Mutating a minibinder against a DWNN domain-containing protein

The starting design is a helical minibinder of 89 residues, modelled against the strands and loops of a DWNN domain-containing protein from asterids, possibly a single domain of it. All structures and outcomes here are computed, and none has been confirmed by experiment.

Target sequence: MSIRFKFRSSVNFDTIEIDGGNPSISVSQLRSKILQQNNLKGVCHKDFDLVFFDHLTGQEYDDEEFRIPSGSSVIIKRVPAEPVPSPM

Starting design: QKELDKRILKYGDKLAEMYKRRGFSPGEAALNILERYGISDKEIEKDKRLLRLLKRLARRMKKRGVISENPKENEEFEKYLKELERRLQ

The two are predicted to dock like this:
Amino acid sequence: MSIRFKFRSSVNFDTIEIDGGNPSISVSQLRSKILQQNNLKGVCHKDFDLVFFDHLTGQEYDDEEFRIPSGSSVIIKRVPAEPVPSPM
Amino acid sequence: QKELDKRILKYGDKLAEMYKRRGFSPGEAALNILERYGISDKEIEKDKRLLRLLKRLARRMKKRGVISENPKENEEFEKYLKELERRLQ
């Protein structure tokens, strides 16, 4: 059982497996797996967020406890966590 | 339009150090900068001029050292740009 994902700035989907035959994964669990699979978890002082969207509907997954069903395709947007200076 | 582009590029230059320290790819940094000016991914996908602006901005980010530690991310962005160019032809 798996989730397909890609970053918005890439072409191809990659795959992440859901542990233990579970039919779904929570948004928070997906975040941790994405960070680990892409070697982002071990970088100290990273100040960014990942924003997740359903590929089919475009709807944002903004509830960390929501469970994403196996077979879903997810788009990832990487954004800075803290406010940036405003454009002038 | 030409003046707005110059302002966007200068704004990107000011933010380059932040994106560099955070380990962003040039593409992700450029897309975030354009969003600050209200330019969405959907608009870029439909407009050759905006795609050229994205490419210029990403190149400036890369020149200033904004590059992902994961080489695959940098390669995927180049493929993404080529795909958008193909769609706009």

Binder helix 1 lies along the target's proline-rich stretch from Pro80 to Pro87, and Phe24, in the following loop, nestles against target Phe48, Arg78, Val79 and Pro80. The binder's Glu28, Glu35, Asp41 and Glu73 form salt bridges with a basic patch of target Arg8, Lys77 and Arg78. Binder helix 5 runs past the target loop carrying Ser9 and Ser10. This design is the first lead.

Round 1 combines E35F and F77I. Should these mutations be made, recognition of the target is predicted to deteriorate. Binder Glu35, on helix 2, pairs with target Arg8 and Lys77, while Phe77, on helix 5, only grazes target Ser9. The variant cannot be placed reliably. Phenylalanine's inability to form those salt bridges is a likely cause, though the two effects cannot be separated.

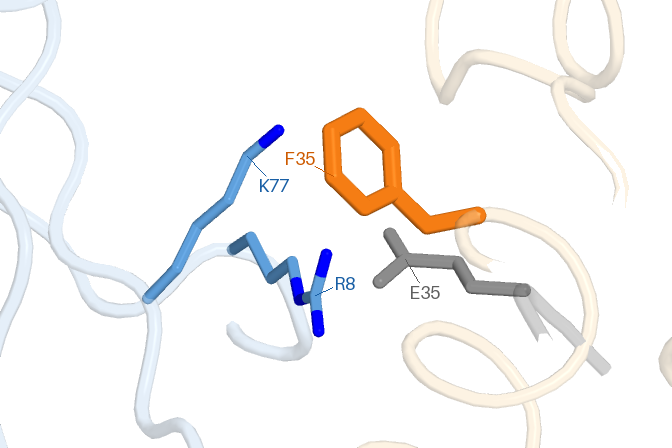
E35F beside target Arg8 and Lys77, with the old side chain gray, the new one orange and target residues blue. These views use one predicted model apiece and draw its polar contacts as dashes; the description keeps to bonds found in a majority of the models.

Round 2 brings Y19D and E28R. Their predicted affinity trails far behind that of the current lead. Binder Tyr19, on helix 1, rests on target Pro80. Glu28, on helix 2, forms a salt bridge with target Arg8, hydrogen-bonds to Ser9 and lies against Arg78. No dependable complex emerges, plausibly because one mutation removes a ring from a proline surface and the other puts positive charge among arginines.

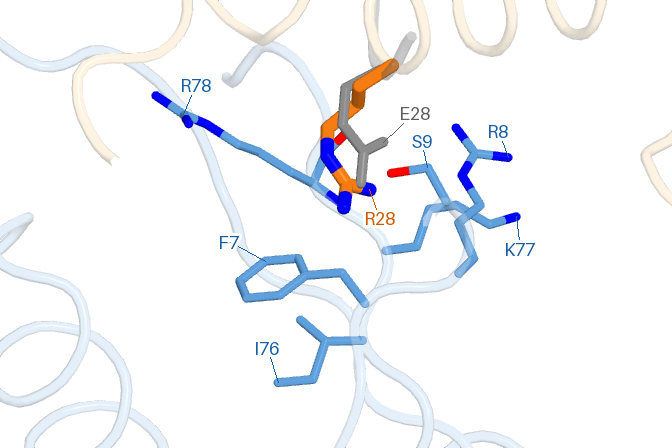
E28R, laid onto the earlier design's pose, near target Arg8, Ser9 and Arg78.

Round 3 tries L31F, on helix 2. I'd call it a predicted winner for binding the target. Both side chains touch target Arg8 and Ser9, but a flat ring may suit the arginine better. Nearby, binder Glu28 gains a hydrogen bond to the target Ser9 backbone and Asp41 gains a salt bridge to target Lys77, although helix 1 gives up some contact with target Pro80 and Glu82. L31F is carried forward.

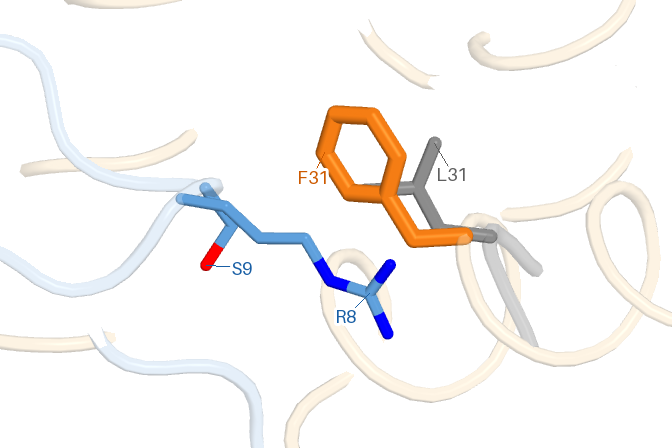
L31F beside target Arg8 and Ser9.

Round 4 makes E76H, on helix 5. My guess from the prediction is that it weakens binding. Binder Glu76 touches target Ser10 and hydrogen-bonds to the backbone of Val11 and Asn12, whereas histidine keeps only the Ser10 contact. A carboxylate seems better suited to this exposed loop backbone. Binder Lys79 and Tyr80 also let go of target Val11.

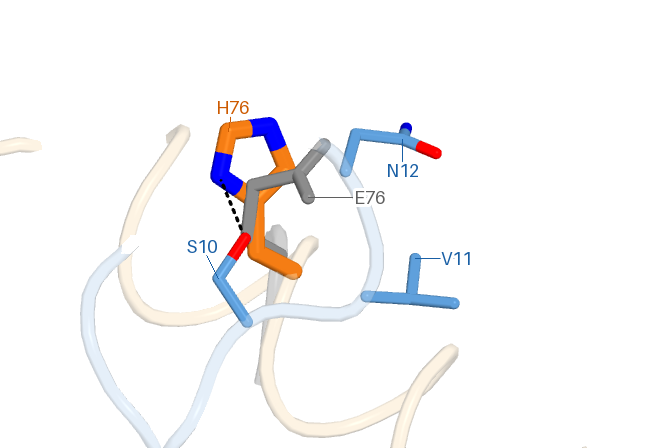
E76H beside target Ser10, Val11 and Asn12.

Round 5 pairs E45Q with Y80I. Should both be made, modelled recognition will deteriorate. Binder Glu45, on helix 3, just brushes target Arg8, and glutamine finds no lasting partner. On helix 5, Ile80 still reaches target Ser9, Ser10 and Val11 as tyrosine does, but binder Glu28 and Glu76 lose hydrogen bonds to the backbone of target Ser9 and Asn12, respectively. The ring may help seat that loop, though E45Q could share the blame.

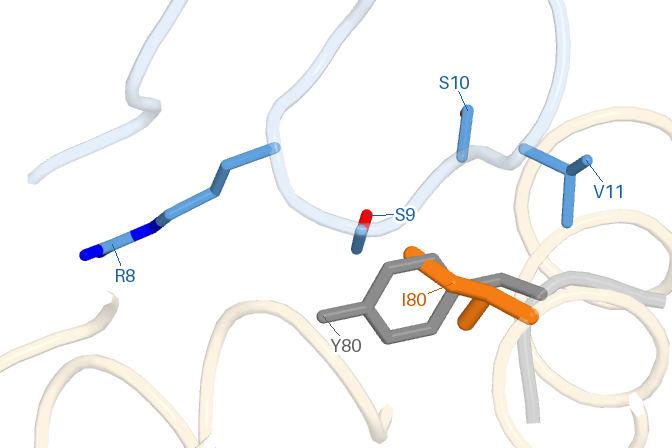
Y80I beside target Arg8, Ser9, Ser10 and Val11.

Round 6 introduces Y11I, L15K, E28A and E76D. The computed affinity falls far short of the current lead's. On binder helix 1, Tyr11 hydrogen-bonds to the backbone of target Pro85 and Leu15 leans on that proline, while Glu28 and Glu76 hold the target loop from Arg8 to Asn12. The variant's placement is uncertain. Alanine cannot make Glu28's polar contacts and aspartate has less reach than Glu76, but any of the mutations may contribute.

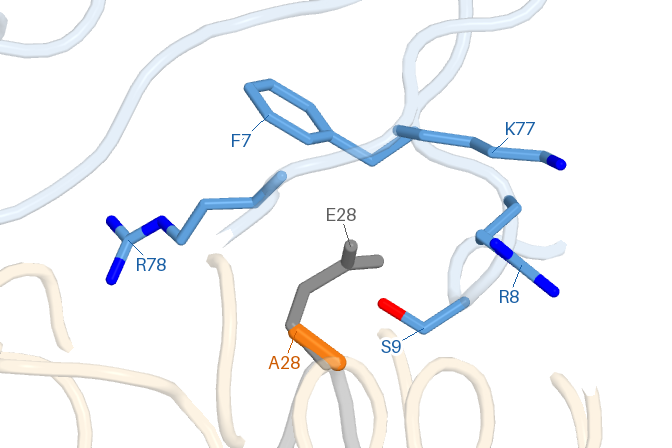
E28A near target Arg8, Ser9 and Arg78.

Round 7 tests Y80G alone. I'd call it a heavy loser for predicted binding. Where binder Tyr80 covers target Ser9, Ser10 and Val11, glycine scarcely reaches Val11, and binder Glu28 loses its hydrogen bonds to target Ser9. Bulk here appears to support neighbouring polar contacts, and glycine may also loosen helix 5.

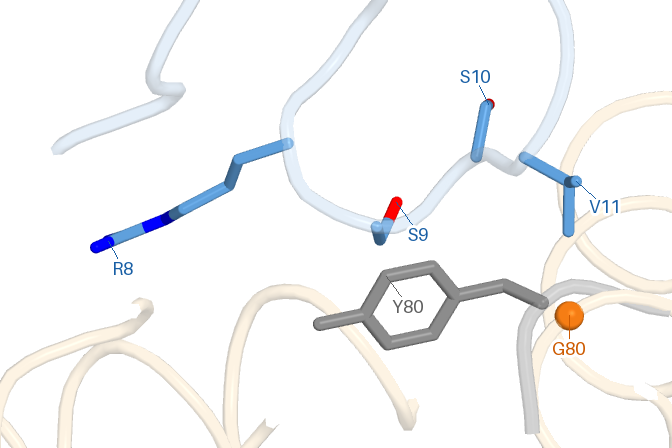
Y80G beside target Ser9, Ser10 and Val11.

Round 8 combines F24V, E28T, E73K and K79L. My guess, going by the model, is that they greatly weaken binding. Valine shrinks the binder loop's contact surface for target Phe48 and Pro80, and threonine removes the acid facing target Arg8. On helix 5, E73K reverses the charge paired with target Arg78, and K79L alters a neighbour of target Val11. No trustworthy arrangement results, so lost packing and charge mismatch both remain candidates.

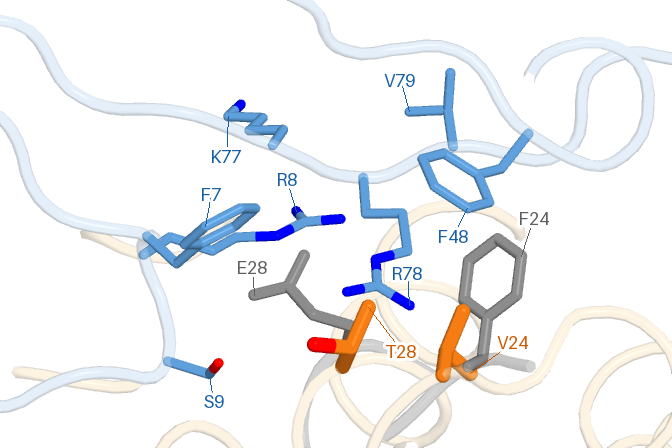
E28T and F24V, laid onto the earlier design's pose, near target Arg8, Ser9, Phe48 and Arg78.

Round 9 makes R22S and the reversion F31L. With both in place, recognition is expected to continue about unaltered. At the end of binder helix 1, Ser22 keeps arginine's contact with target Asp47 and adds a hydrogen bond to its backbone, while binder Met18 and Arg21 pick up target Glu82. Leu31 still meets target Arg8 and Ser9, but binder Glu28 loses its polar bonds to them. Gains at one site may offset losses at the other. The current lead keeps Arg22 and Phe31.

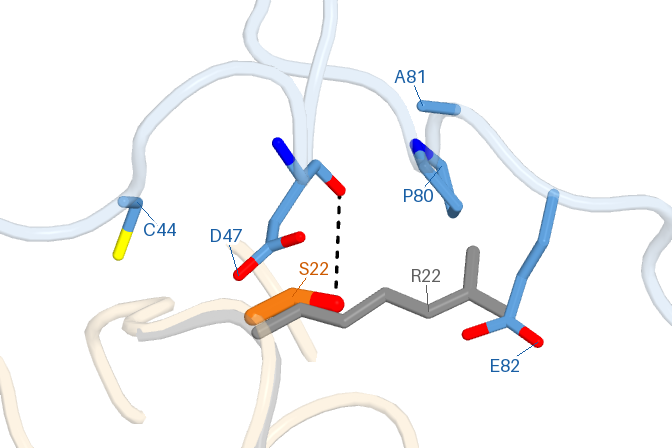
R22S near target Asp47, Pro80 and Glu82.

Round 10 tries F31W with E83Q. The modelled affinity trails that of the current lead. Binder Trp31 touches target Arg8 but no longer Ser9, and binder Glu28 loses its bond to the Ser9 backbone. Position 83, on helix 5, contacts target Val11 either way. This suggests, without proving, that tryptophan is too large here.

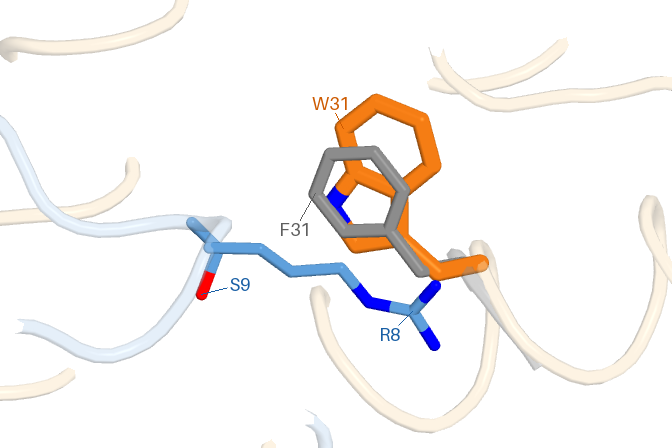
F31W beside target Arg8 and Ser9.

Round 11 places F31V and E35K on helix 2. I'd call the pair a major loser for computed binding. Valine removes the ring lying over target Arg8 and Ser9, and lysine replaces the acid bridging target Arg8 and Lys77. The model finds no convincing complex, which would fit charge repulsion compounded by poorer packing.

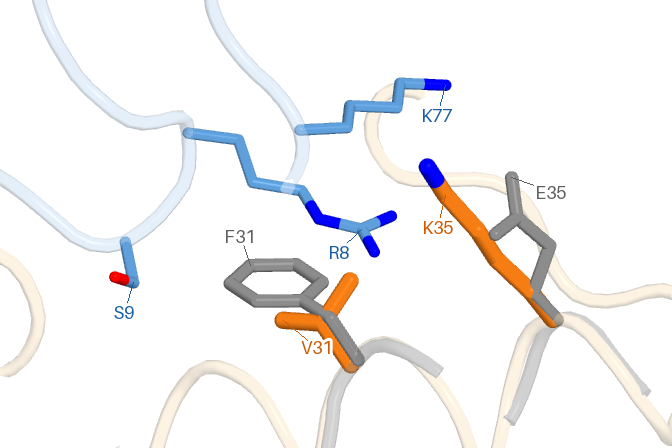
E35K and F31V, laid onto the earlier design's pose, near target Arg8, Ser9 and Lys77.

Round 12 brings E28M, R36W, N70F and E76T. My guess is that they sharply weaken binding, as modelled. Binder Arg36, on helix 2, lies against target Val84 and Pro87, and Asn70, in a binder loop, skims target Asn38. Both become aromatic, while the glutamates that hydrogen-bond to the target's Ser9 to Asn12 backbone disappear. Losing those acids is a plausible cause, but the variant has no reliable structure to inspect.

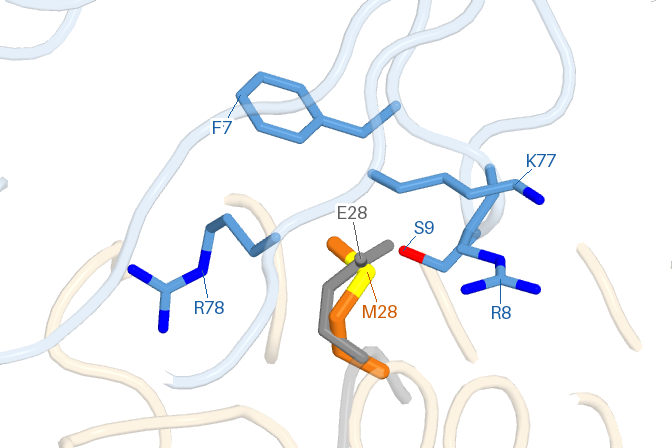
E28M near target Arg8, Ser9 and Arg78.

Round 13 pairs R22L with D41Q. Should these be made, recognition is predicted to improve. Binder Leu22 keeps target Asp47 and also reaches Pro80, a suitable partner for a nonpolar side chain. On helix 3, Gln41 trades salt bridges with target Arg8 and Lys77 for close contact with Arg8 and a hydrogen bond to its backbone. Binder Met18 and Arg21 gain contacts around target Glu82, while helix 5 loses some with target Val11. Either mutation may be responsible, and both join the current lead.

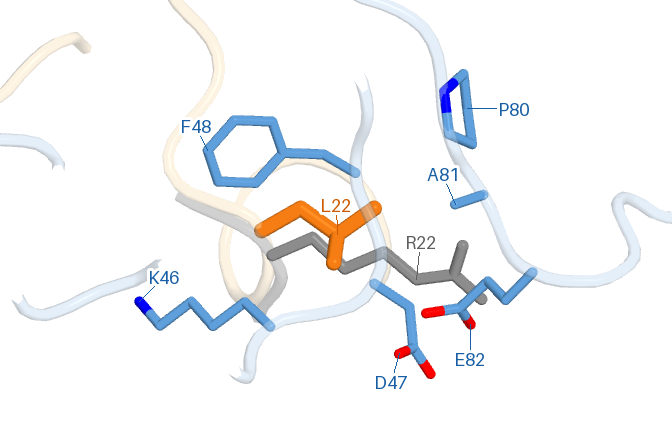
R22L near target Asp47, Phe48, Pro80 and Glu82.

Round 14 introduces Q1N, R7A, L15N and P26Y. The predicted affinity exceeds that of the current lead. Binder positions 1, 7 and 26, at the chain's start and in helices 1 and 2, have no persistent target contact before or after. Asn15 keeps leucine's contact with target Pro85 but drops Val84. Binder Tyr11 and Met18 now press on Pro85, and Arg36 hydrogen-bonds to its backbone, although Met18 leaves target Pro80 and Glu82. A closer fit around Pro85 may explain the gain, but no single mutation can be credited. All four are carried forward.

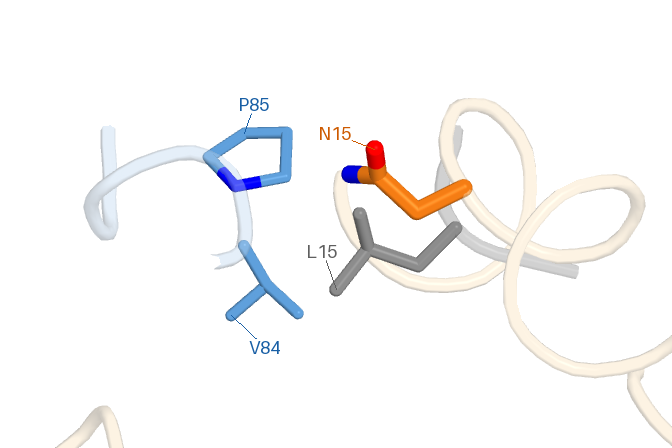
L15N beside target Val84 and Pro85.

Round 15 makes L22W and N70L. I'd call this a predicted loser for binding. In the current lead, Leu22 touches target Asp47 and Pro80 and shares a backbone hydrogen bond with Phe48. Tryptophan instead lies on target Pro80, Glu82 and Val84, and binder Phe24 parts from Phe48. Binder Leu70 exchanges asparagine's hydrogen bonds to target Asn38 for packing against Phe7, Asn38 and Leu40. The added nonpolar contact apparently fails to repay the lost bonds.

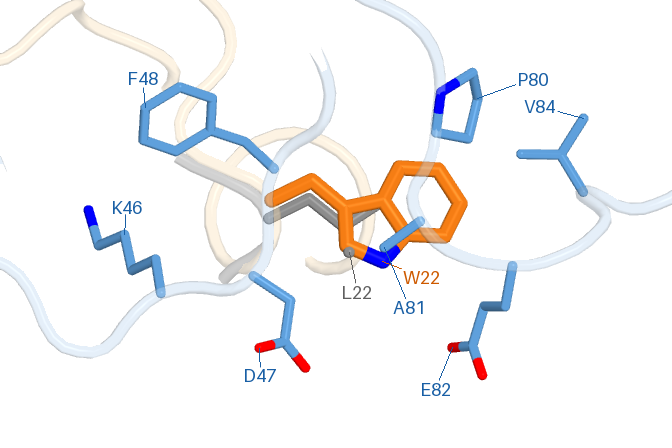
L22W near target Asp47, Phe48, Pro80, Glu82 and Val84.

Round 16 tests L22V alone. My guess from the computation is that it weakens binding. Binder Val22 touches target Asp47 and Glu82 but loses Pro80 and the backbone bond to Phe48. Binder Met18, Arg36 and Tyr37 also lose contacts with target Pro85 or Met88. The shorter, beta-branched side chain probably seats the end of helix 1 less well.

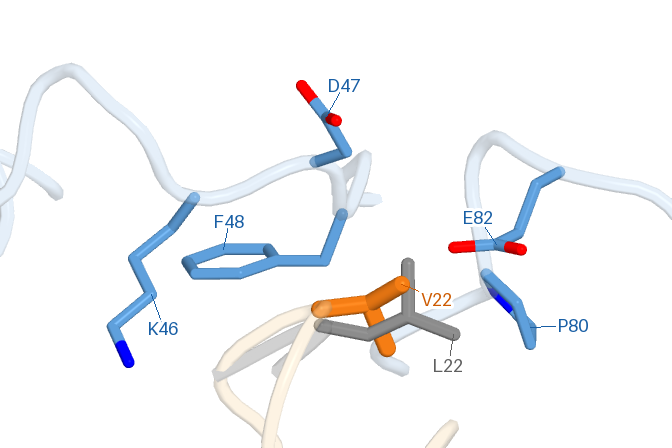
L22V near target Asp47, Phe48, Pro80 and Glu82.

The best design is the lead from round 14, carrying Q1N, R7A, L15N, R22L, P26Y, L31F and D41Q. Its interface is confidently modelled, and its predicted binding is far better than the starting design's.

Final design: NKELDKAILKYGDKNAEMYKRLGFSYGEAAFNILERYGISQKEIEKDKRLLRLLKRLARRMKKRGVISENPKENEEFEKYLKELERRLQ

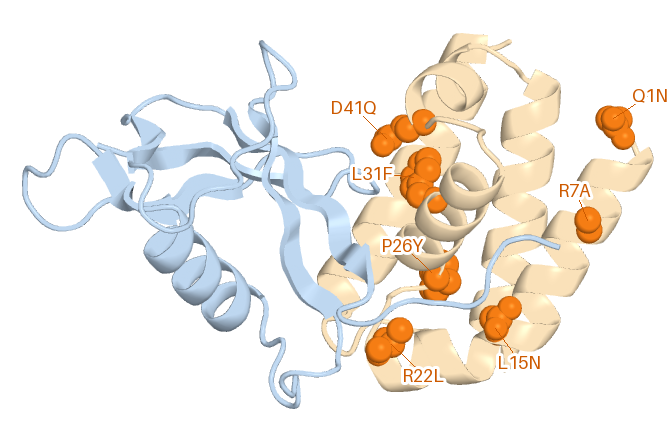
The final complex, with the target pale blue, the binder pale orange and side chains that differ from the start as orange spheres.

The predictions favor a binder that meets target Arg8, Lys77 and Arg78 with acids at positions 28, 35 and 73. Every variant lacking Glu28 fares far worse, though always alongside other mutations. Not every salt bridge is needed, since neutral Gln41 serves in the best design. Along the target loop from Arg8 to Asn12, single mutations support binder Phe31 over leucine, Glu76 over histidine and Tyr80 over glycine, suggesting rings for cover and a carboxylate for backbone hydrogen bonds.

Against target Phe48 and the proline-rich stretch, the favored binder offers Tyr11, Met18, Phe24 and Arg36, with a medium-sized leucine at 22. The predictions argue against positive charge at binder positions 28, 35 or 73, against glycine at 80 or valine at 22 and, less directly, against tryptophan at 22 or 31.